# Shaping a minibinder against an HTH hxlR-type domain

The surface covered by this binder was mostly helical. Along one target helix, small side chains left a shallow patch bordered by acidic and basic residues, and a neighbouring helix and loop extended its edge. The target was an HTH hxlR-type domain-containing protein, and the binder was an 83-residue minibinder.

Target sequence: MRTVVDGDDRRWVLLKQSSESSRVRDPETGEETFRPNDDLEPAGGESPFEALARAVPGPARRILRACHEDWQVGLLVSLADDGPRPVRALLGESAACESDFLGAVTELRAAGLLAETTVAGERAYELTDAGRDGVDALRQTD

Starting binder sequence: SNWAGVMTLEQVKILREALEAAMGYSPEEKERYKGRMIQAFRNFQDEDADAAADKMEGMSFDDMLTYAFDLLDEIEREIRRAA

The predicted pose of the binder on its target:
């Protein structure tokens, strides 16, 4: 398998090349079709696995990279369900020690999944749009 | 390198504030925090950010702080020049 690009800058995963056409797969939808070989060029810099990862929304992939333990995922879910929450409340609910909690939050903030805000005069965290989109994608709640 | 395409000024601020807070940690906390800082850079999925993470892995915590503060200052200058 390798990644190719057509004349409309669409990217495909090349499954099988024949003499005049090739069977290709849309990495986002999984749809397979045939394209003339003359319409296809190699797509440098992206492997087939990188292309296929685009079937999963970017914000969800960001969560997968930035969360390393279940409680970090649970923190994101809590903010998706309850909206912005004070840091003191989140710390009180966490089994992680304060330094581990704050370090994890730093990683999530730097990944663009959380933002700092204020609730009733207290320092708080909330999901960014990307964080909300990522949680929604991972839960697949219709 | 093109740091303006890698991170925003807000992300630089977040990382700098985290480094400042970590200066007061216990030795055990500092070691765990070094790992978090390294991972934060890897999450950018950028060749220059990965190179920085690789360098930080080989450093003591104190050397990592000096390196990371200097790097973030250079990244900020680069972003502002591109604006």
């Amino acid at each position: 398998m390798r990644t190719v690009v057509d004349g409309d800058d669409r990217r495909w995963v090349l499954l099988k090349q024949s003499s005049e056409s090739s069977r290709v797969r849309d990495p986002e939808t999984g749809e397979e079709t045939f394209r003339p070989n003359d319409d296809l060029e190699p797509a440098g810099g992206e492997s087939p696995f990188e292309a296929l990862a685009r079937a999963v929304p970017g914000p969800a992939r960001r969560i997968l990279r930035a969360c390393h333990e279940d409680w970090q995922v649970g923190l994101l879910v809590s903010l998706a369900d309850d909206g912005p929450r004070p840091v003191r409340a989140l710390l009180g609910e966490s089994a992680a020690c304060e330094s581990d909690f704050l370090g994890a939050v730093t990683e999530l903030r730097a990944a663009g999944l959380l933002a700092e805000t204020t609730v009733a005069g207290e320092r708080a965290y909330e999901l960014t749009d990307a964080g909300r989109d990522g949680v929604d994608a991972l839960r697949q709640t219709d | 390198s093109n740091w303006a395409g890698v991170m925003t000024l807000e992300q630089v601020k977040i990382l700098r504030e985290a480094l400042e807070a970590a200066m007061g940690y216990s030795p055990e906390e500092k070691e765990r925090y070094k790992g978090r800082m390294i991972q934060a850079f890897r999450n950018f999925q950028d060749e220059d950010a990965d190179a920085a993470a690789d360098k930080m892995e080989g450093m003591s915590f104190d050397d990592m702080l000096t390196y990371a503060f200097d790097l973030l200052d250079e990244i900020e200058r680069e972003i502002r020049r591109a604006a």

All structures and changes in binding described here came from computation, not measurement.

On the binder's first helix, Q11 hydrogen-bonded to the backbone of target A110, while I14, L15 and A18 rested against target R109, A110 and T106, respectively. The second helix was more polar: R32 and R36 formed salt bridges with target D100 and E107, and E29 and N43 hydrogen-bonded to target S99 and E107. Each round mutated the incumbent, the best design so far, and was judged against it.

## Round 1: Q39->G and Q45->I

Together, Q39->G and Q45->I were predicted to impair binding. Binder Q39, in the second helix, had lain against target H68 and E107, and the loop residue Q45 had hydrogen-bonded to target R65. The variant could not be placed reliably, but glycine offers no side chain for packing, and isoleucine's cannot hydrogen-bond. Either loss may have mattered.

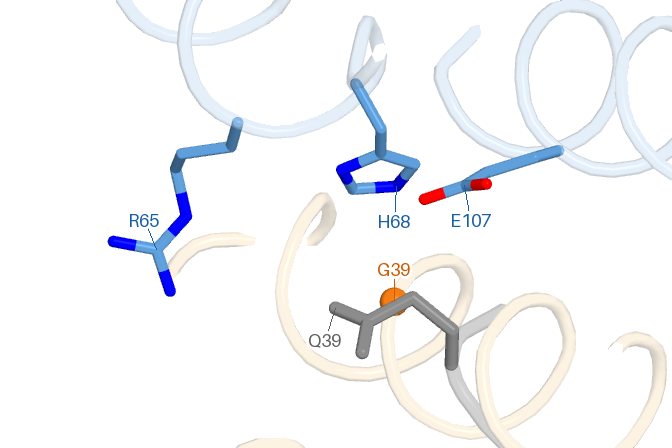
Q39->G beside target R65, H68 and E107, with the old side chain in gray, the new residue in orange and target residues in blue. Only one of the repeated predictions is pictured each time, with dashes for its possible hydrogen bonds; the text counts only contacts that most of the models share.

## Round 2: N43->E

With N43->E, predicted affinity decreased sharply. Binder N43 had formed a hydrogen bond with target E107. No dependable model of the new complex emerged, although replacing an amide donor with a negative charge would be expected to repel that glutamate.

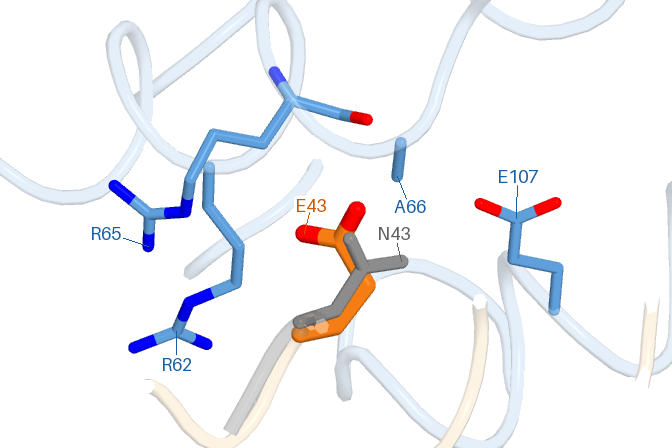
N43->E, overlaid on the earlier pose, near target R62, R65, A66 and E107.

## Round 3: N43->S

N43->S was predicted to be severely damaging as well, and the binder's placement was again uncertain. Serine is neutral, so repulsion cannot explain both results. Its hydroxyl probably fell short of target E107, suggesting that the position needed a donor of suitable length.

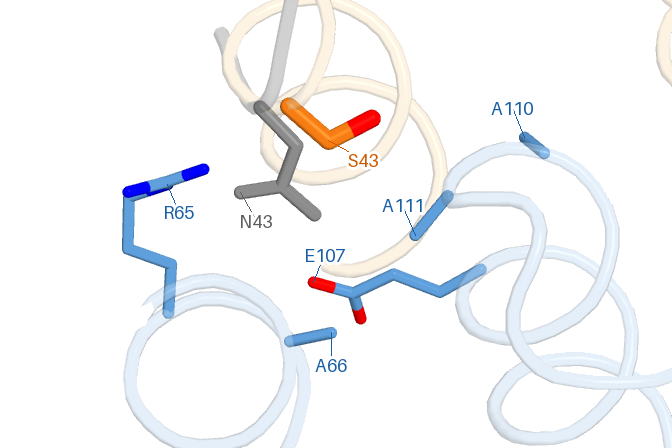
N43->S with target R65, A66, E107 and A110.

## Round 4: L15->F and R32->T

The pair L15->F and R32->T was predicted to be tolerated, with no clear gain. Binder F15 kept the contact with target A110 and also reached T106, while binder T32 still touched target D100 but could not form the salt bridge. Elsewhere, binder Y33 and A40 settled against target G103 and E107, and binder E29 lost its hydrogen bond to target S99. Added packing may have offset the polar losses. The incumbent stayed.

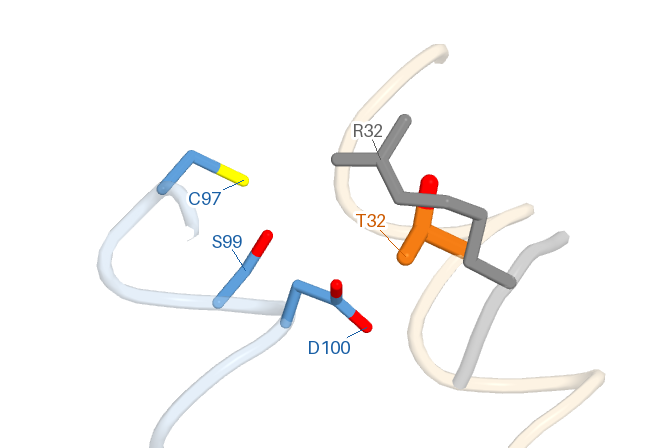
R32->T near target C97, S99 and D100.

## Round 5: R32->W and F44->I

Combining R32->W with F44->I was predicted to destabilize the complex. Both lay in the second helix, where R32 had paired with target D100 and F44 had only grazed target A110. Tryptophan traded charge for bulk, and isoleucine may have disturbed the binder's own packing, but without a trustworthy pose the cause remained open.

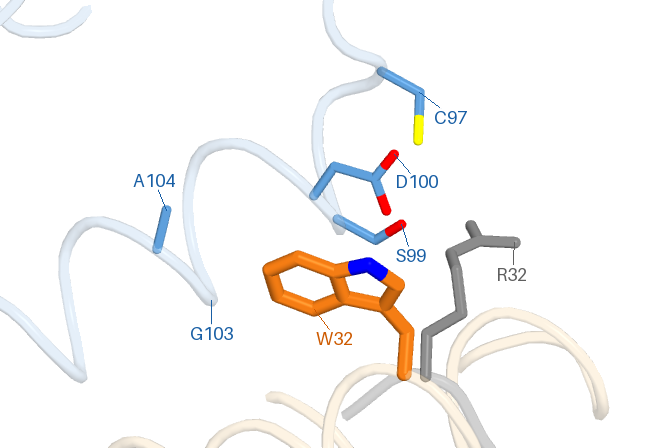
R32->W facing target S99, D100, G103 and A104.

## Round 6: E17->K and E29->D

Predicted affinity decreased with E17->K and E29->D. Binder E17, in the first helix, had sat near the like-charged target E116, and binder E29 had hydrogen-bonded to target S99. The new geometry was unresolved. Lysine might have exchanged one repulsion for another, since target R109 was also nearby, and the shorter aspartate might have missed the serine.

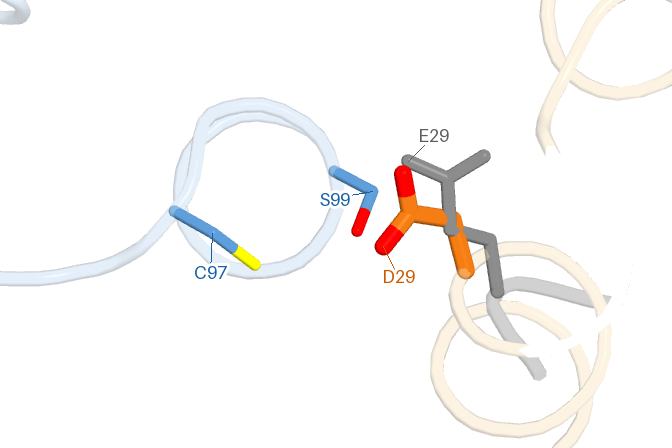
E29->D beside target C97 and S99.

## Round 7: L15->R and Q39->Y

L15->R with Q39->Y left predicted affinity about level. Binder R15 gave up packing against target A110 for a salt bridge with E107, and binder Y39 stayed against target H68 but left E107. Meanwhile, binder R36 and N43 lost their polar links to target E107, as did binder Q45 to target R65. The new salt bridge apparently replaced existing interactions, and neither mutation was kept.

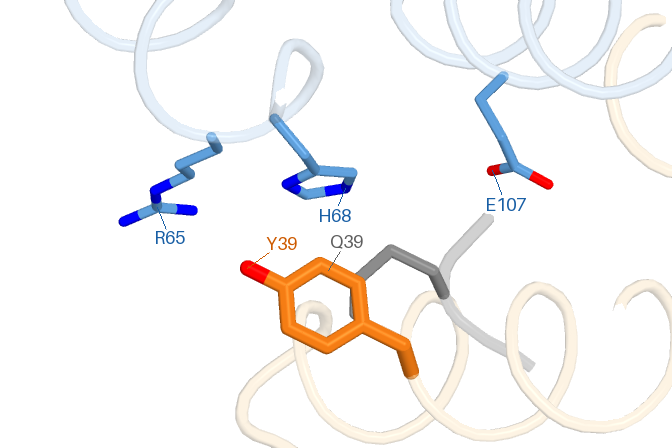
Q39->Y among target R65, H68 and E107.

## Round 8: L15->V

L15->V was predicted to impair binding greatly. Leucine had reached target A110, whereas the valine variant had no credible docked arrangement. Because phenylalanine and arginine had been accommodated here, albeit with partner mutations, valine's short reach or its β-branching, which helices disfavor, was a plausible cause.

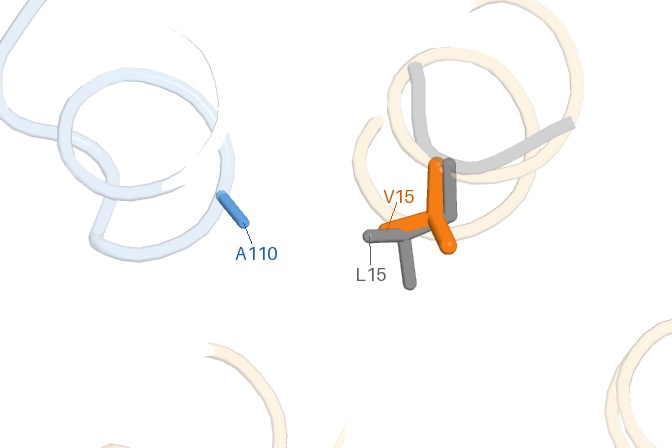
L15->V opposite target A110.

## Round 9: I14->Y and N43->K

I14->Y and N43->K together were predicted to destabilize the complex severely. Binder I14 had leaned on target R109, and binder N43 had bonded to target E107; the new contacts could not be established. Lysine might seem a natural partner for glutamate, yet every replacement tried at position 43 had fared badly. That hinted at a need for asparagine's geometry, although the bulky tyrosine could also have been responsible.

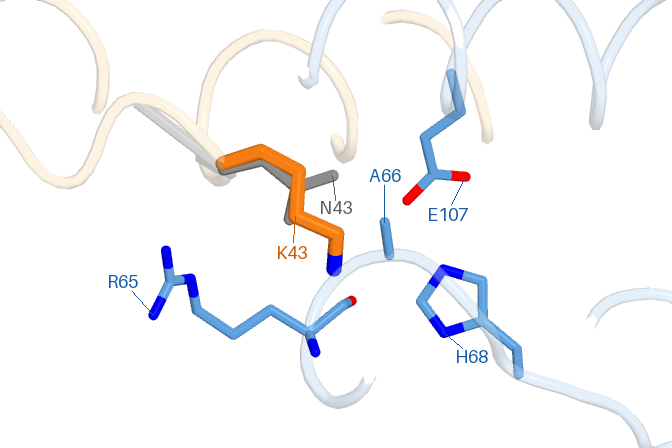
N43->K, superimposed on the earlier pose, with target R65, A66, H68 and E107.

## Round 10: A18->G

A18->G was predicted to improve binding greatly. Alanine, in the first helix, had pressed against target T106, which glycine scarcely brushed. New packing appeared elsewhere: binder I14 against target A110, binder Y33 against target G103, and binder N43 against target A66. Glycine usually costs helix stability, but removing a methyl group here probably let both helices seat more closely. This variant became the incumbent.

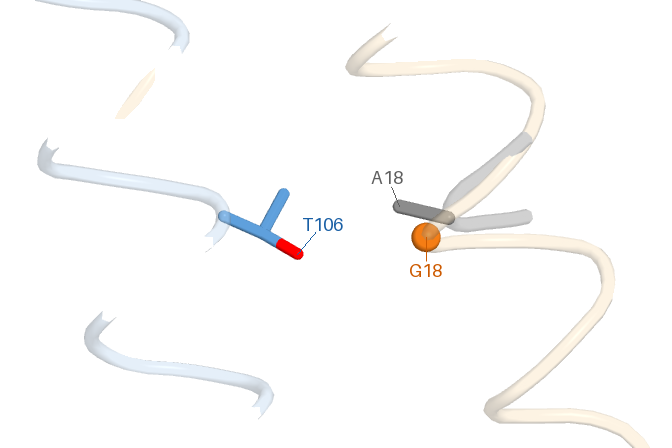
A18->G next to target T106.

## Round 11: Y25->L and R36->Y

Predicted affinity increased with Y25->L and R36->Y. In the binder's loop, L25 touched target S99 just as tyrosine had. Binder Y36 gave up arginine's salt bridge with target E107, still covered G103 and A104, and added packing and a hydrogen bond to D100. A flat ring plausibly suited such small target residues.

Binder A21 and Y33 also gained contact with target L102, while binder E29 lost its hydrogen bond to target S99 and binder N43 its packing against target A66. Both mutations were carried forward, their individual shares unresolved by this round.

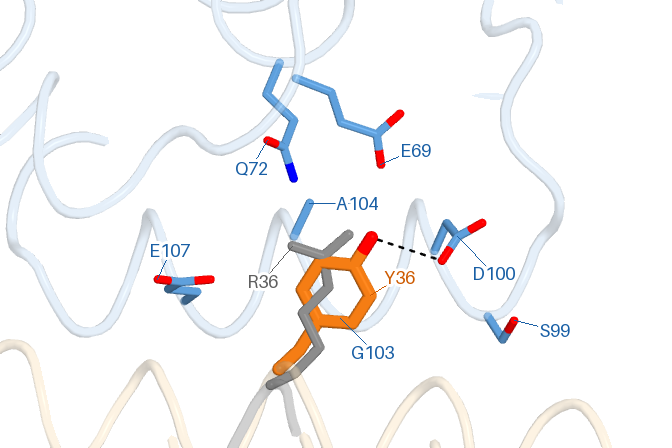
R36->Y over target D100, G103, A104 and E107.

## Round 12: R32->I and M37->Y

The second-helix mutations R32->I and M37->Y were predicted to be advantageous. Binder I32 lay against target S99 in place of the salt bridge to D100, and binder Y37 rested on target T106, which methionine had hardly reached. A closer fit seems to have outweighed the lost charge pair, though neither mutation was tested alone. Both entered the incumbent.

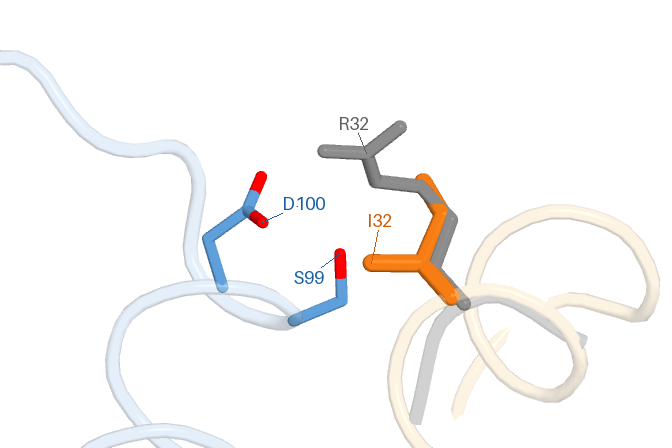
R32->I near target S99 and D100, with the old binder laid onto the new pose.

## Round 13: Y36->R

The reversion Y36->R was predicted to be highly damaging. Arginine formed salt bridges with target E69 and D100 and still met G103, but tyrosine's packing against D100 and A104 disappeared. Binder Y33 also lost its packing against target T106. This single mutation isolated the value of Y36 and suggested that charge pairing could not replace the ring's fit. Tyrosine stayed.

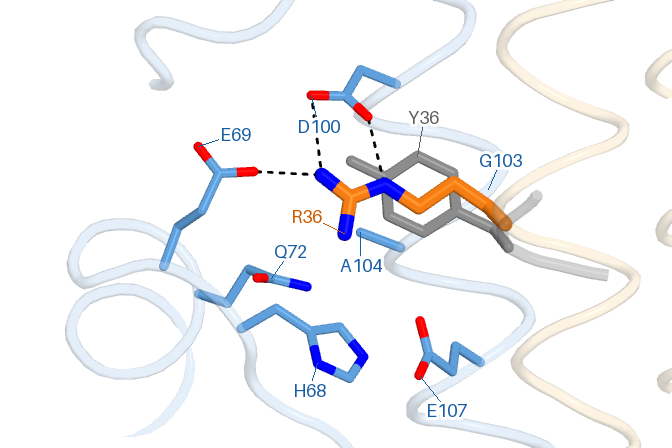
Y36->R with target E69, D100, G103, A104 and E107.

## Round 14: Y36->R and Q45->G

When Y36->R was joined by Q45->G, predicted affinity again decreased steeply relative to the incumbent. Binder R36 paired with target E69, D100 and E107, but of tyrosine's packing it kept only that with G103. Binder G45 lost glutamine's hydrogen bond to target R65, which gained a backbone hydrogen bond with binder N43. Binder L15 and Y33 no longer packed against target A110 and T106. Further salt bridging apparently did not make up for lost fit, and the effect of G45 could not be separated.

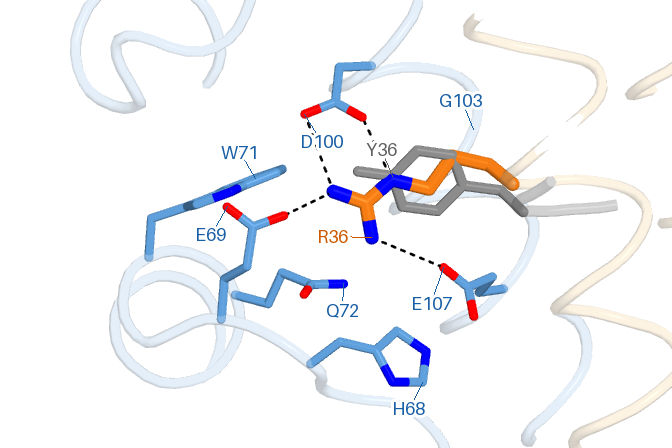
Y36->R amid target E69, W71, D100, G103 and E107.

## Round 15: E17->Q

E17->Q was predicted to be tolerated, leaving binding essentially unchanged. In the incumbent, binder E17 formed a salt bridge with target R109 while lying close to the acidic E116. Glutamine removed the repulsion but reduced the salt bridge to a hydrogen bond, and these effects may have cancelled. E17 was retained.

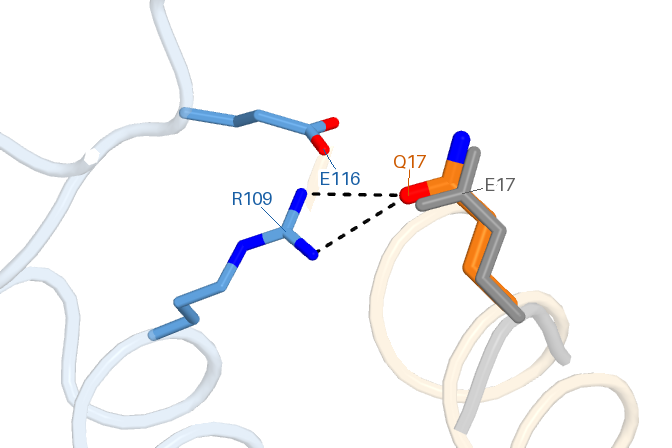
E17->Q beside target R109 and E116.

## Round 16: A22->M and A40->Y

A22->M with A40->Y was predicted to destabilize the complex strongly. Binder A22, in the first helix, had made only glancing contact with target L102, and A40, in the second, had sat against target E107. No convincing pose was obtained, but either larger side chain could have wedged the surfaces apart.

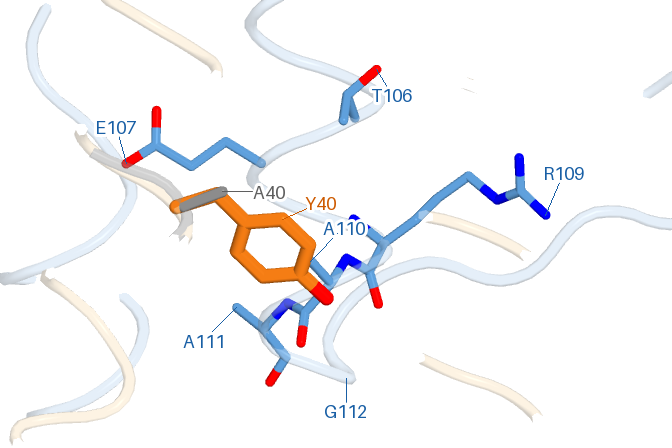
A40->Y, placed on the earlier pose, against target T106, E107, R109 and A110.

## What the target wants from a binder

The best design was the incumbent from round 12, carrying A18->G, Y25->L, R32->I, R36->Y and M37->Y. Its interface was modelled with confidence, and its predicted binding was far better than that of the starting design.

Final binder sequence: SNWAGVMTLEQVKILREGLEAAMGLSPEEKEIYKGYYIQAFRNFQDEDADAAADKMEGMSFDDMLTYAFDLLDEIEREIRRAA

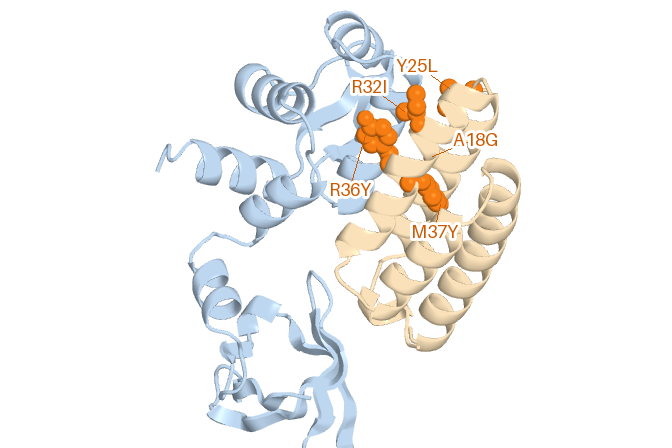
The final complex, with the target in pale blue, the binder in pale orange and side chains that differ from the start as orange spheres.

The predictions favored close packing along the target helix from S99 to A110. The clearest preferences were for glycine at binder position 18, opposite target T106, and tyrosine at 36, spanning target D100, G103 and A104. Binder Y33 and Y37 extended this aromatic surface, and binder L25 and I32 met target S99, although the mutations at 25, 32 and 37 were assessed only in pairs.

At the polar edge, the predictions favored keeping asparagine at binder position 43 as a donor to target E107. Position 15 appeared to need leucine or a side chain of at least similar reach, whereas 17 accepted glutamate or glutamine. The models argued against valine at 15, against enlarging 22 and 40 together, and against trading the ring at 36 for arginine, even where that added salt bridges.